Target, the regulatory protein AsnC from Bacteroidota: MIFIVNKLITFGLLLKIYKNYFKMSVLDDELDFQILTLLQKDGRMSFTEISKEINVAVSTIRHRYINLVEDGTLKIIGRIDPNKIGFNAYASILISVKPKTFMNSIFEQLAKLPEISFLASVSGDFDIEANVMCRGMEHLNELIGDKIHVLEGVFDTKTNMYMKIYKFAQPDLELAKLSSKQNE

Starting binder, a 63-residue minibinder: SRELRKELRESFTKALNEFDEIKDLVDNIEESGVTEAELERMLEVLERDFAAFLEIYEEYENQ

A model of the two together, with the target as the first chain:
């Protein structure tokens, strides 16, 4: 038994290393795909419920779940509608940077702002997009004027207010699977 | 090549599924009723199939 367990540990580590090294898609594994699909629809679904749904042992489901969480593929969170909790100014702020050497410093400072829920470099006429959730227009104006425009290298900003949100969705796993098959 | 990448994925998935089966049996050893001899035979299959994966992987790396 000790010899078997030691071999299992060795193979577990090797399989994890090679999976990460050649970037095998998790969607190529049917079991992982099924687990992700169920948990995407209901993140509270228990391992016992998943086991019954796909007819796989509970311990196998638990092992796969742990691996998916540890490698960053899956994160179970509660998603809150910002309008329902008092965030009445939800906006996209586009930021242009001059000179571009300030990009990293600006990203570091913006990443610390609690109002920012999404932060990315973008192509086109602007360099940075920040999605922000503010309590109202006064808060939004203070954020732009007092915390964004004051950053060295920020040249211009453009604010697009979100008037109404019609869709707020997670990645479509079926669409991602189709793309993986086309790459074969 | 696309064909080699497909072979790589298939061989890896085969080994991973074999590992998961053995892991499940070991984690539930009292309920499964599996013997050490049976587990050893399953490990031999896993060793063989993992070696086959490594051969494909080495070929893929040398492209």

The site is mostly helical. The target presents a hydrophobic stripe (I4, L8, F11, L15, Y18, F22) and a polar patch that includes D28, H63 and R64. Binder helix 2 follows the stripe, while helix 1 touches both regions. Nothing here is measured; every structure and effect is predicted.

With A15→E/F19→Q/D20→L/D24→S, the complex is predicted to form less readily. No reliable pose emerges. Helix 1 gives up the ring against target L8, F11, G12 and L15, along with a salt bridge to target R64, and either loss could matter.

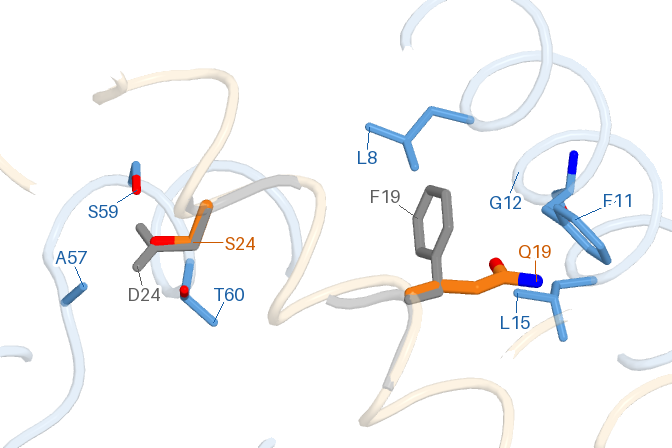
F19→Q and D24→S, overlaid on the earlier pose, near target L8, F11, L15, S59 and T60, with old side chains gray, new ones orange and target residues blue. Here and below, any dashes link polar atoms that lie close in one sampled model; the text goes by what most predictions agree on, which may be fewer bonds.

The R9→S/F19→Y/Y57→F mutant is predicted to bind more strongly, and it becomes the incumbent. Binder Y19 keeps the old ring's packing, and F57 stays on target Y18 and Y21. Binder S9 hydrogen-bonds to the backbone of target D28, while binder R5 takes over the salt bridge to that residue. The credit can't be divided among the mutations.

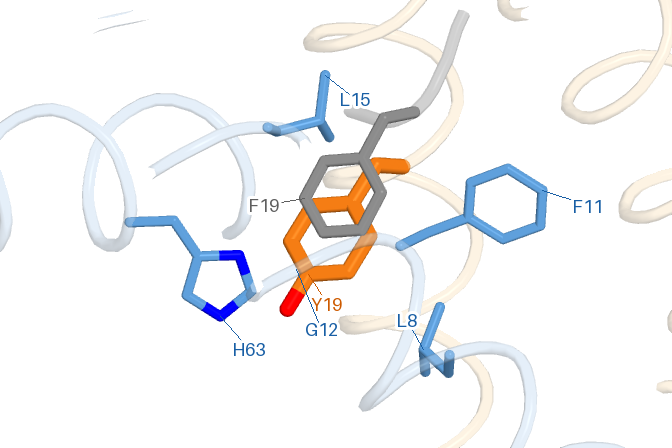
F19→Y beside target L8, F11, G12 and L15.

F12→M/A15→R/E47→V/E61→L is predicted to reduce affinity, and its placement is uncertain. It removes a ring from target L15, K19 and M24, a salt bridge to target K7 and a hydrogen bond to target Y21.

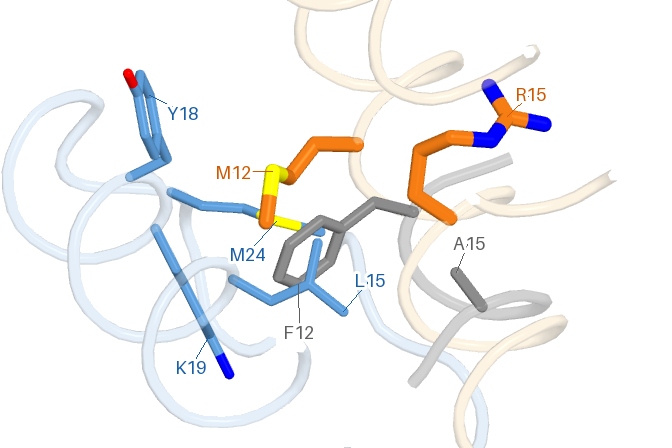
F12→M and A15→R near target L15, Y18, K19 and M24.

D20→A/L46→I/E47→G is expected to bind less tightly than the incumbent. The pose is unresolved, so I can only infer why: the acids pairing with target R64 and K7 are gone, and glycine tends to destabilize helices.

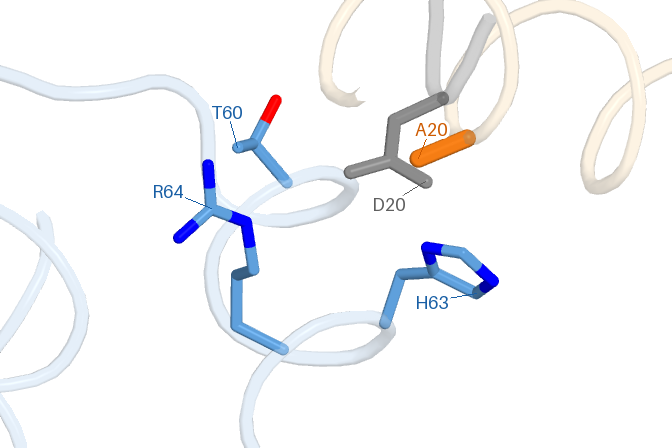
D20→A near target T60, H63 and R64.

Given N17→R/V26→A/L46→K, the complex is expected to form less readily. It has no dependable geometry, but the old contacts suggest trouble. Arginine replaces a hydrogen-bond partner of the positive target R64, alanine offers target L8 less surface, and lysine puts charge where leucine met target F11.

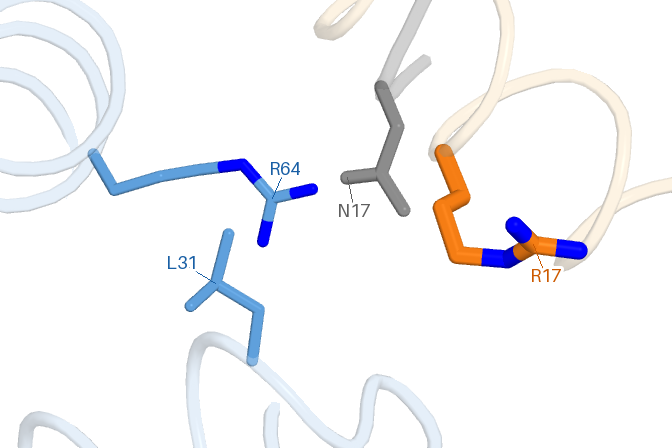
N17→R near target L31 and R64.

F12→I/E47→D/F57→D is predicted to bind less strongly, again without a trustworthy pose. Both helices lose a ring, and aspartate seems a poor partner for target Y18 and Y21. The shorter acid at binder 47 may also struggle to reach target K7.

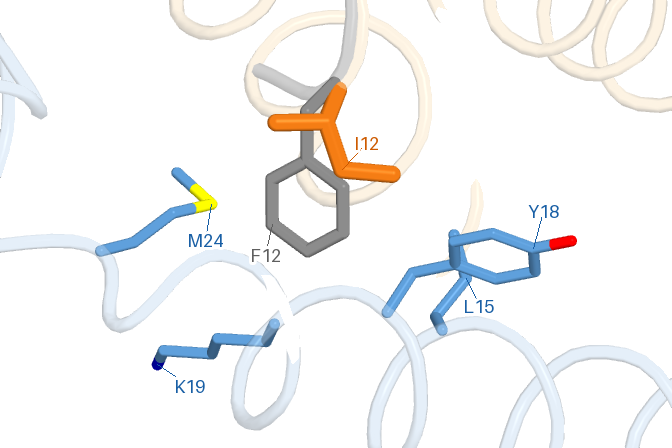
F12→I near target L15, Y18, K19 and M24.

T13→Y/K23→D/L46→V/F50→W comes out roughly affinity-neutral in the prediction, so the incumbent stays. In a shifted pose, binder W50 still covers target F11, L14, L15 and Y18, and V46 still meets target F11. Binder Y13 reaches target L27, L31 and V56, but D23 only grazes target L8, and the R5 bridge to target D28 disappears. Gains and losses may cancel.

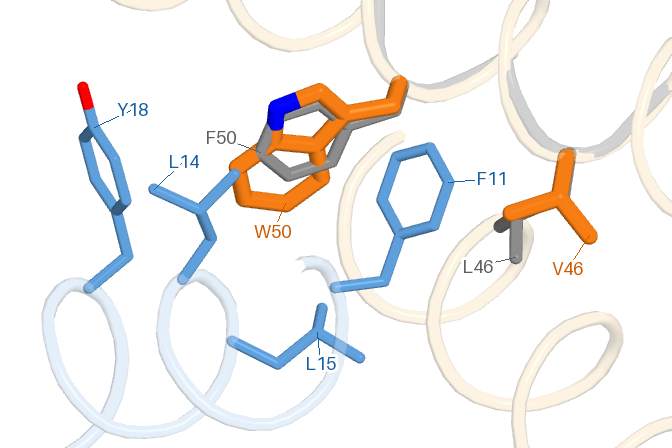
F50→W and L46→V at target F11, L14, L15 and Y18, with the old binder overlaid on the new pose.

L43→Q/L46→Y/F50→M/F57→I is predicted to bind far less tightly than the incumbent. Its position on the target is unclear. These helix 2 residues line the stripe from target I4 to Y21, so changing them together plausibly spoils the fit.

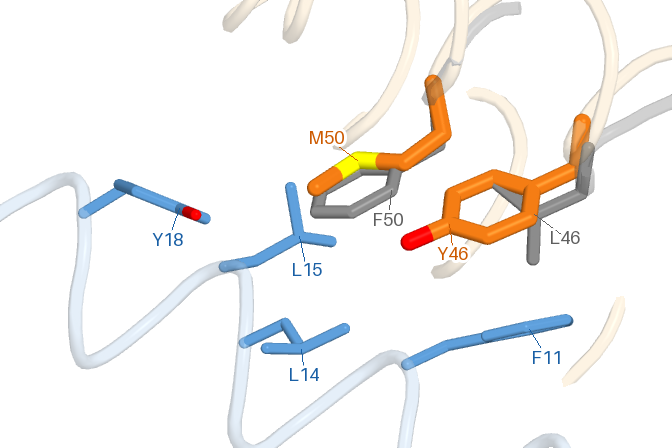
F50→M and L46→Y near target F11, L14, L15 and Y18.

With T13→I, the complex is predicted to form more readily, and this mutation is carried forward. Threonine only brushes target M24, D28 and D29, whereas isoleucine packs against them. The extra nonpolar bulk probably fills a gap beside the methionine.

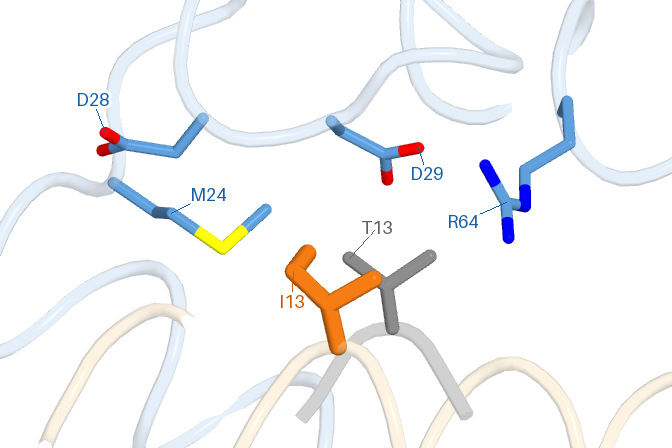
T13→I beside target M24, D28 and D29.

E36→I/F57→M/E61→H is expected to bind less strongly. Binder I36 still touches target I4 but can't hydrogen-bond to the target M1 backbone. Binder M57 trades target Y21 for F22, and H61 packs there without the old hydrogen bond to Y21. Binder I13 also loses target M24, leaving several possible causes.

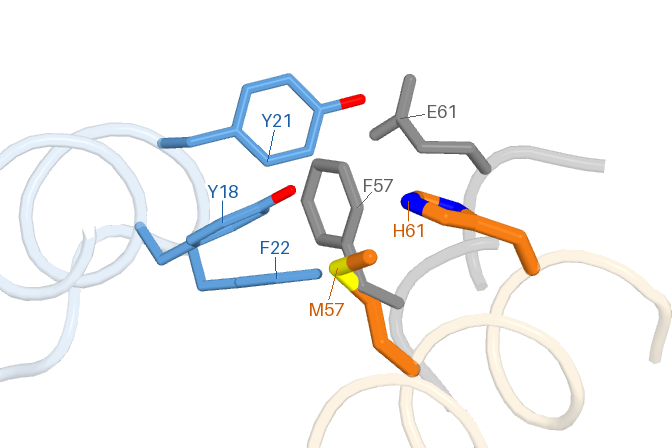
F57→M and E61→H at target Y18, Y21 and F22.

I13→F/D20→L/E36→Y/L39→Y is modelled as about affinity-neutral and isn't kept. The new tyrosines pack against target M1 and I4, while binder F13 lets go of target M24. Binder L20 exchanges the salt bridge to target R64 for packing on target H63 and N67. Apparently that bridge and the E36 hydrogen bond can be spared, at least in this combination.

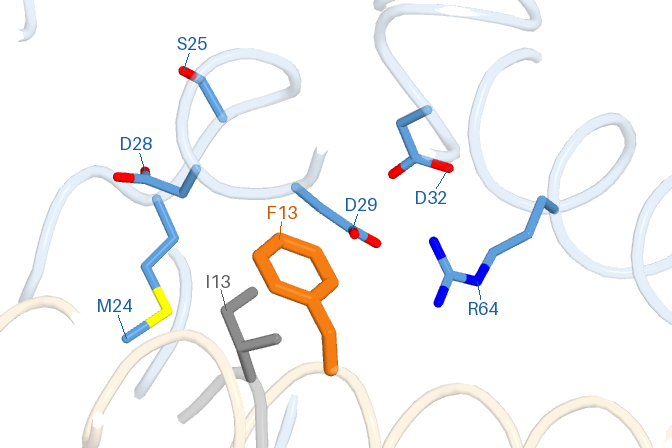
I13→F near target M24, D28 and D29.

R5→L/N28→G/L46→A is expected to bind far less tightly than the incumbent, and no convincing pose results. Leucine can't pair with target D28, and alanine offers target F11 little. Binder N28 had hardly any target contact, though glycine could loosen its loop.

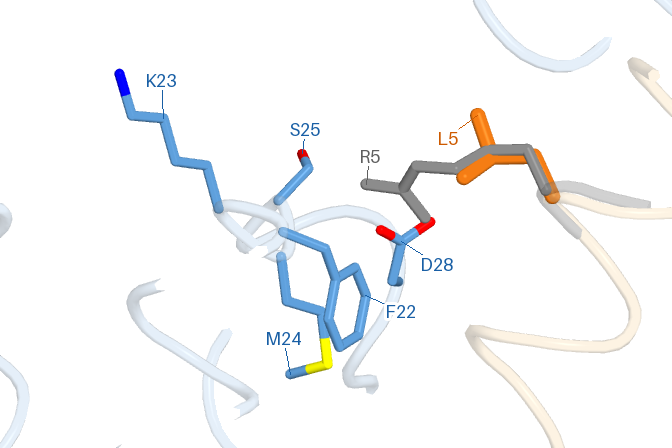
R5→L, overlaid on the earlier pose, near target F22, K23 and D28.

With S9→I/L16→K/D20→L/L54→Q, the complex is predicted to form much more readily, making this the new incumbent. Binder K16, where leucine lay against target R64, forms salt bridges with target D29 and D32 despite the nearby positive charge. Binder L20 moves onto target H63 and N67, Q54 turns packing on target Y18 into a hydrogen bond, and I9 stays against target D28. Binder K23 also gains a bridge to target E70. The lysine at 16 is an attractive explanation, but this mutant doesn't isolate it.

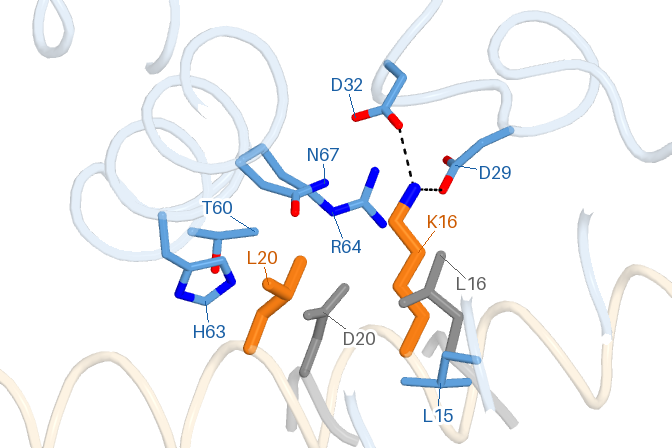
L16→K and D20→L among target D29, D32, H63, R64 and N67.

K16→R is predicted to bind less strongly. Arginine keeps the bridges to target D29 and D32 and adds packing on target L15, but its charge now sits near target K19 as well as R64. I suspect the larger group picks up extra repulsion.

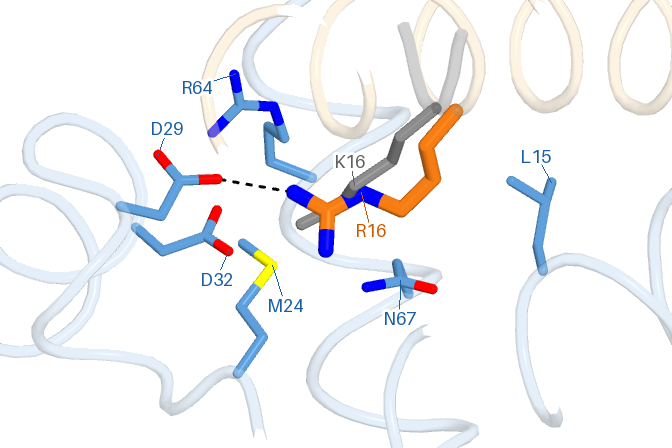
K16→R near target L15, D29, D32 and R64.

K16→Y/D24→Q/F57→Y is predicted to reduce affinity sharply. Binder Y16 packs against target R64 and hydrogen-bonds to target N67, but abandons the aspartates. Binder Q24 swaps a salt bridge with target R62 for a hydrogen bond to target S59, and the bridge to target E70 goes too. Binder Y57 keeps the same aromatic neighbours, so the lost charge pairs look the likelier cause.

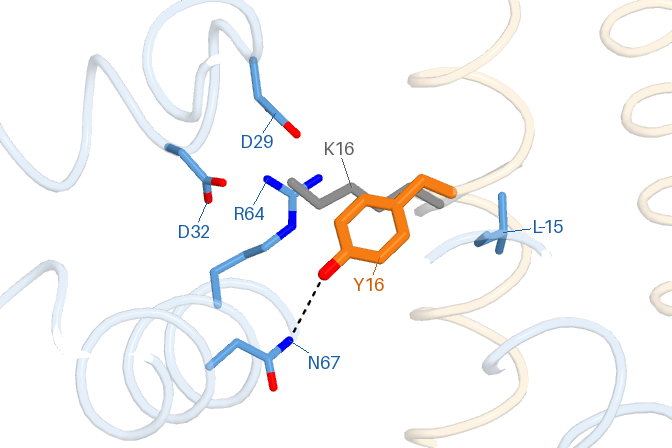
K16→Y near target D29, D32, R64 and N67.

E36→R is expected to bind far less tightly than the incumbent. Glutamate hydrogen-bonds to the target M1 backbone and touches target I4; arginine makes no lasting contact, and the binder sits differently. Since tyrosine was tolerated in an earlier combination, the lost hydrogen bond may not be the whole story. Positive charge near the target's amino terminus could be unwelcome.

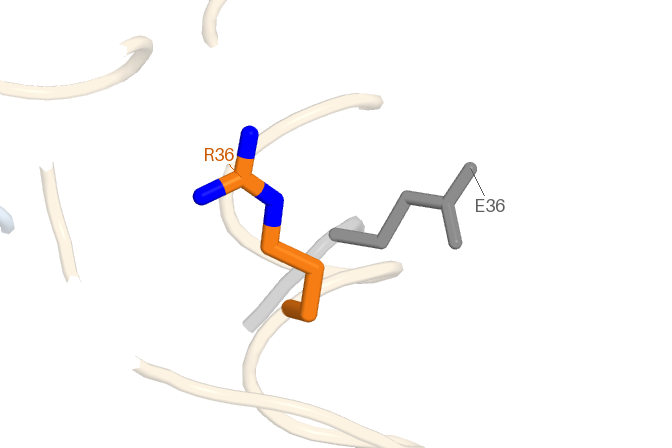
E36→R, with the old binder overlaid on the new pose and no target residue close enough to draw.

Given A15→R/D24→I/F53→W, the complex is predicted to form much less readily. Binder R15 finds no steady partner, while W53 keeps the contacts with target Y18 and F22. Binder I24 still touches target H63 but can't pair with target R62, and binder R5 loses its bridge to target D28. Lost charge pairing is again a plausible cause.

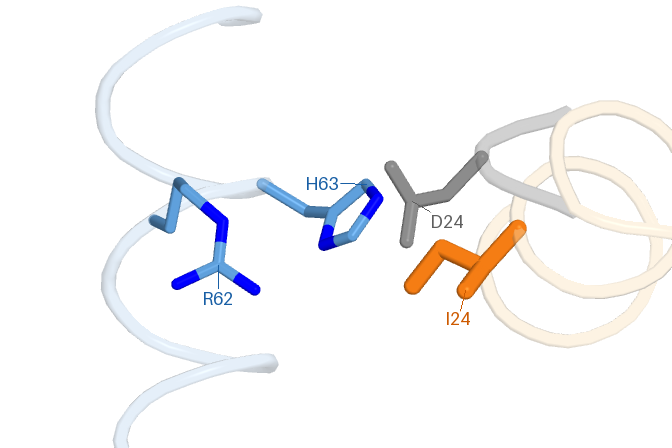
D24→I beside target R62 and H63.

The best design overall is the starting binder with R9→I/T13→I/L16→K/F19→Y/D20→L/L54→Q/Y57→F. It is predicted to bind far more strongly than the start, with a confidently modelled interface.

Final sequence: SRELRKELIESFIKAKNEYLEIKDLVDNIEESGVTEAELERMLEVLERDFAAFQEIFEEYENQ

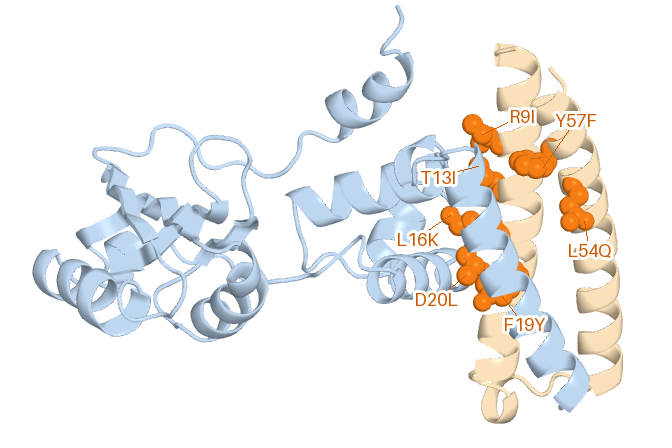
The whole final complex, with the target pale blue, the binder pale orange and side chains that differ from the start as orange spheres.

So what does this target want? Along its stripe, the predictions favor aromatics at binder 12, 19, 50, 53 and 57, backed by aliphatic residues at 26, 43 and 46. They also favor isoleucine at binder 13, beside target M24. The best design has leucine at binder 20 against target H63 and N67, and glutamine at 54 bonding to target Y18.

Around that core, they favor matched charges: binder K16 with target D29 and D32, R5 with target D28, K23 with target E70, D24 with target R62, and E47 with target K7. Binder E36 is worth keeping beside target M1.

The clearest things to avoid are arginine at binder 16 and especially 36, since each is predicted to weaken binding on its own. Stripping rings from the stripe, putting charge against its hydrophobic residues and removing the acid at binder 24 also look unfavorable, though that evidence comes from combined mutations.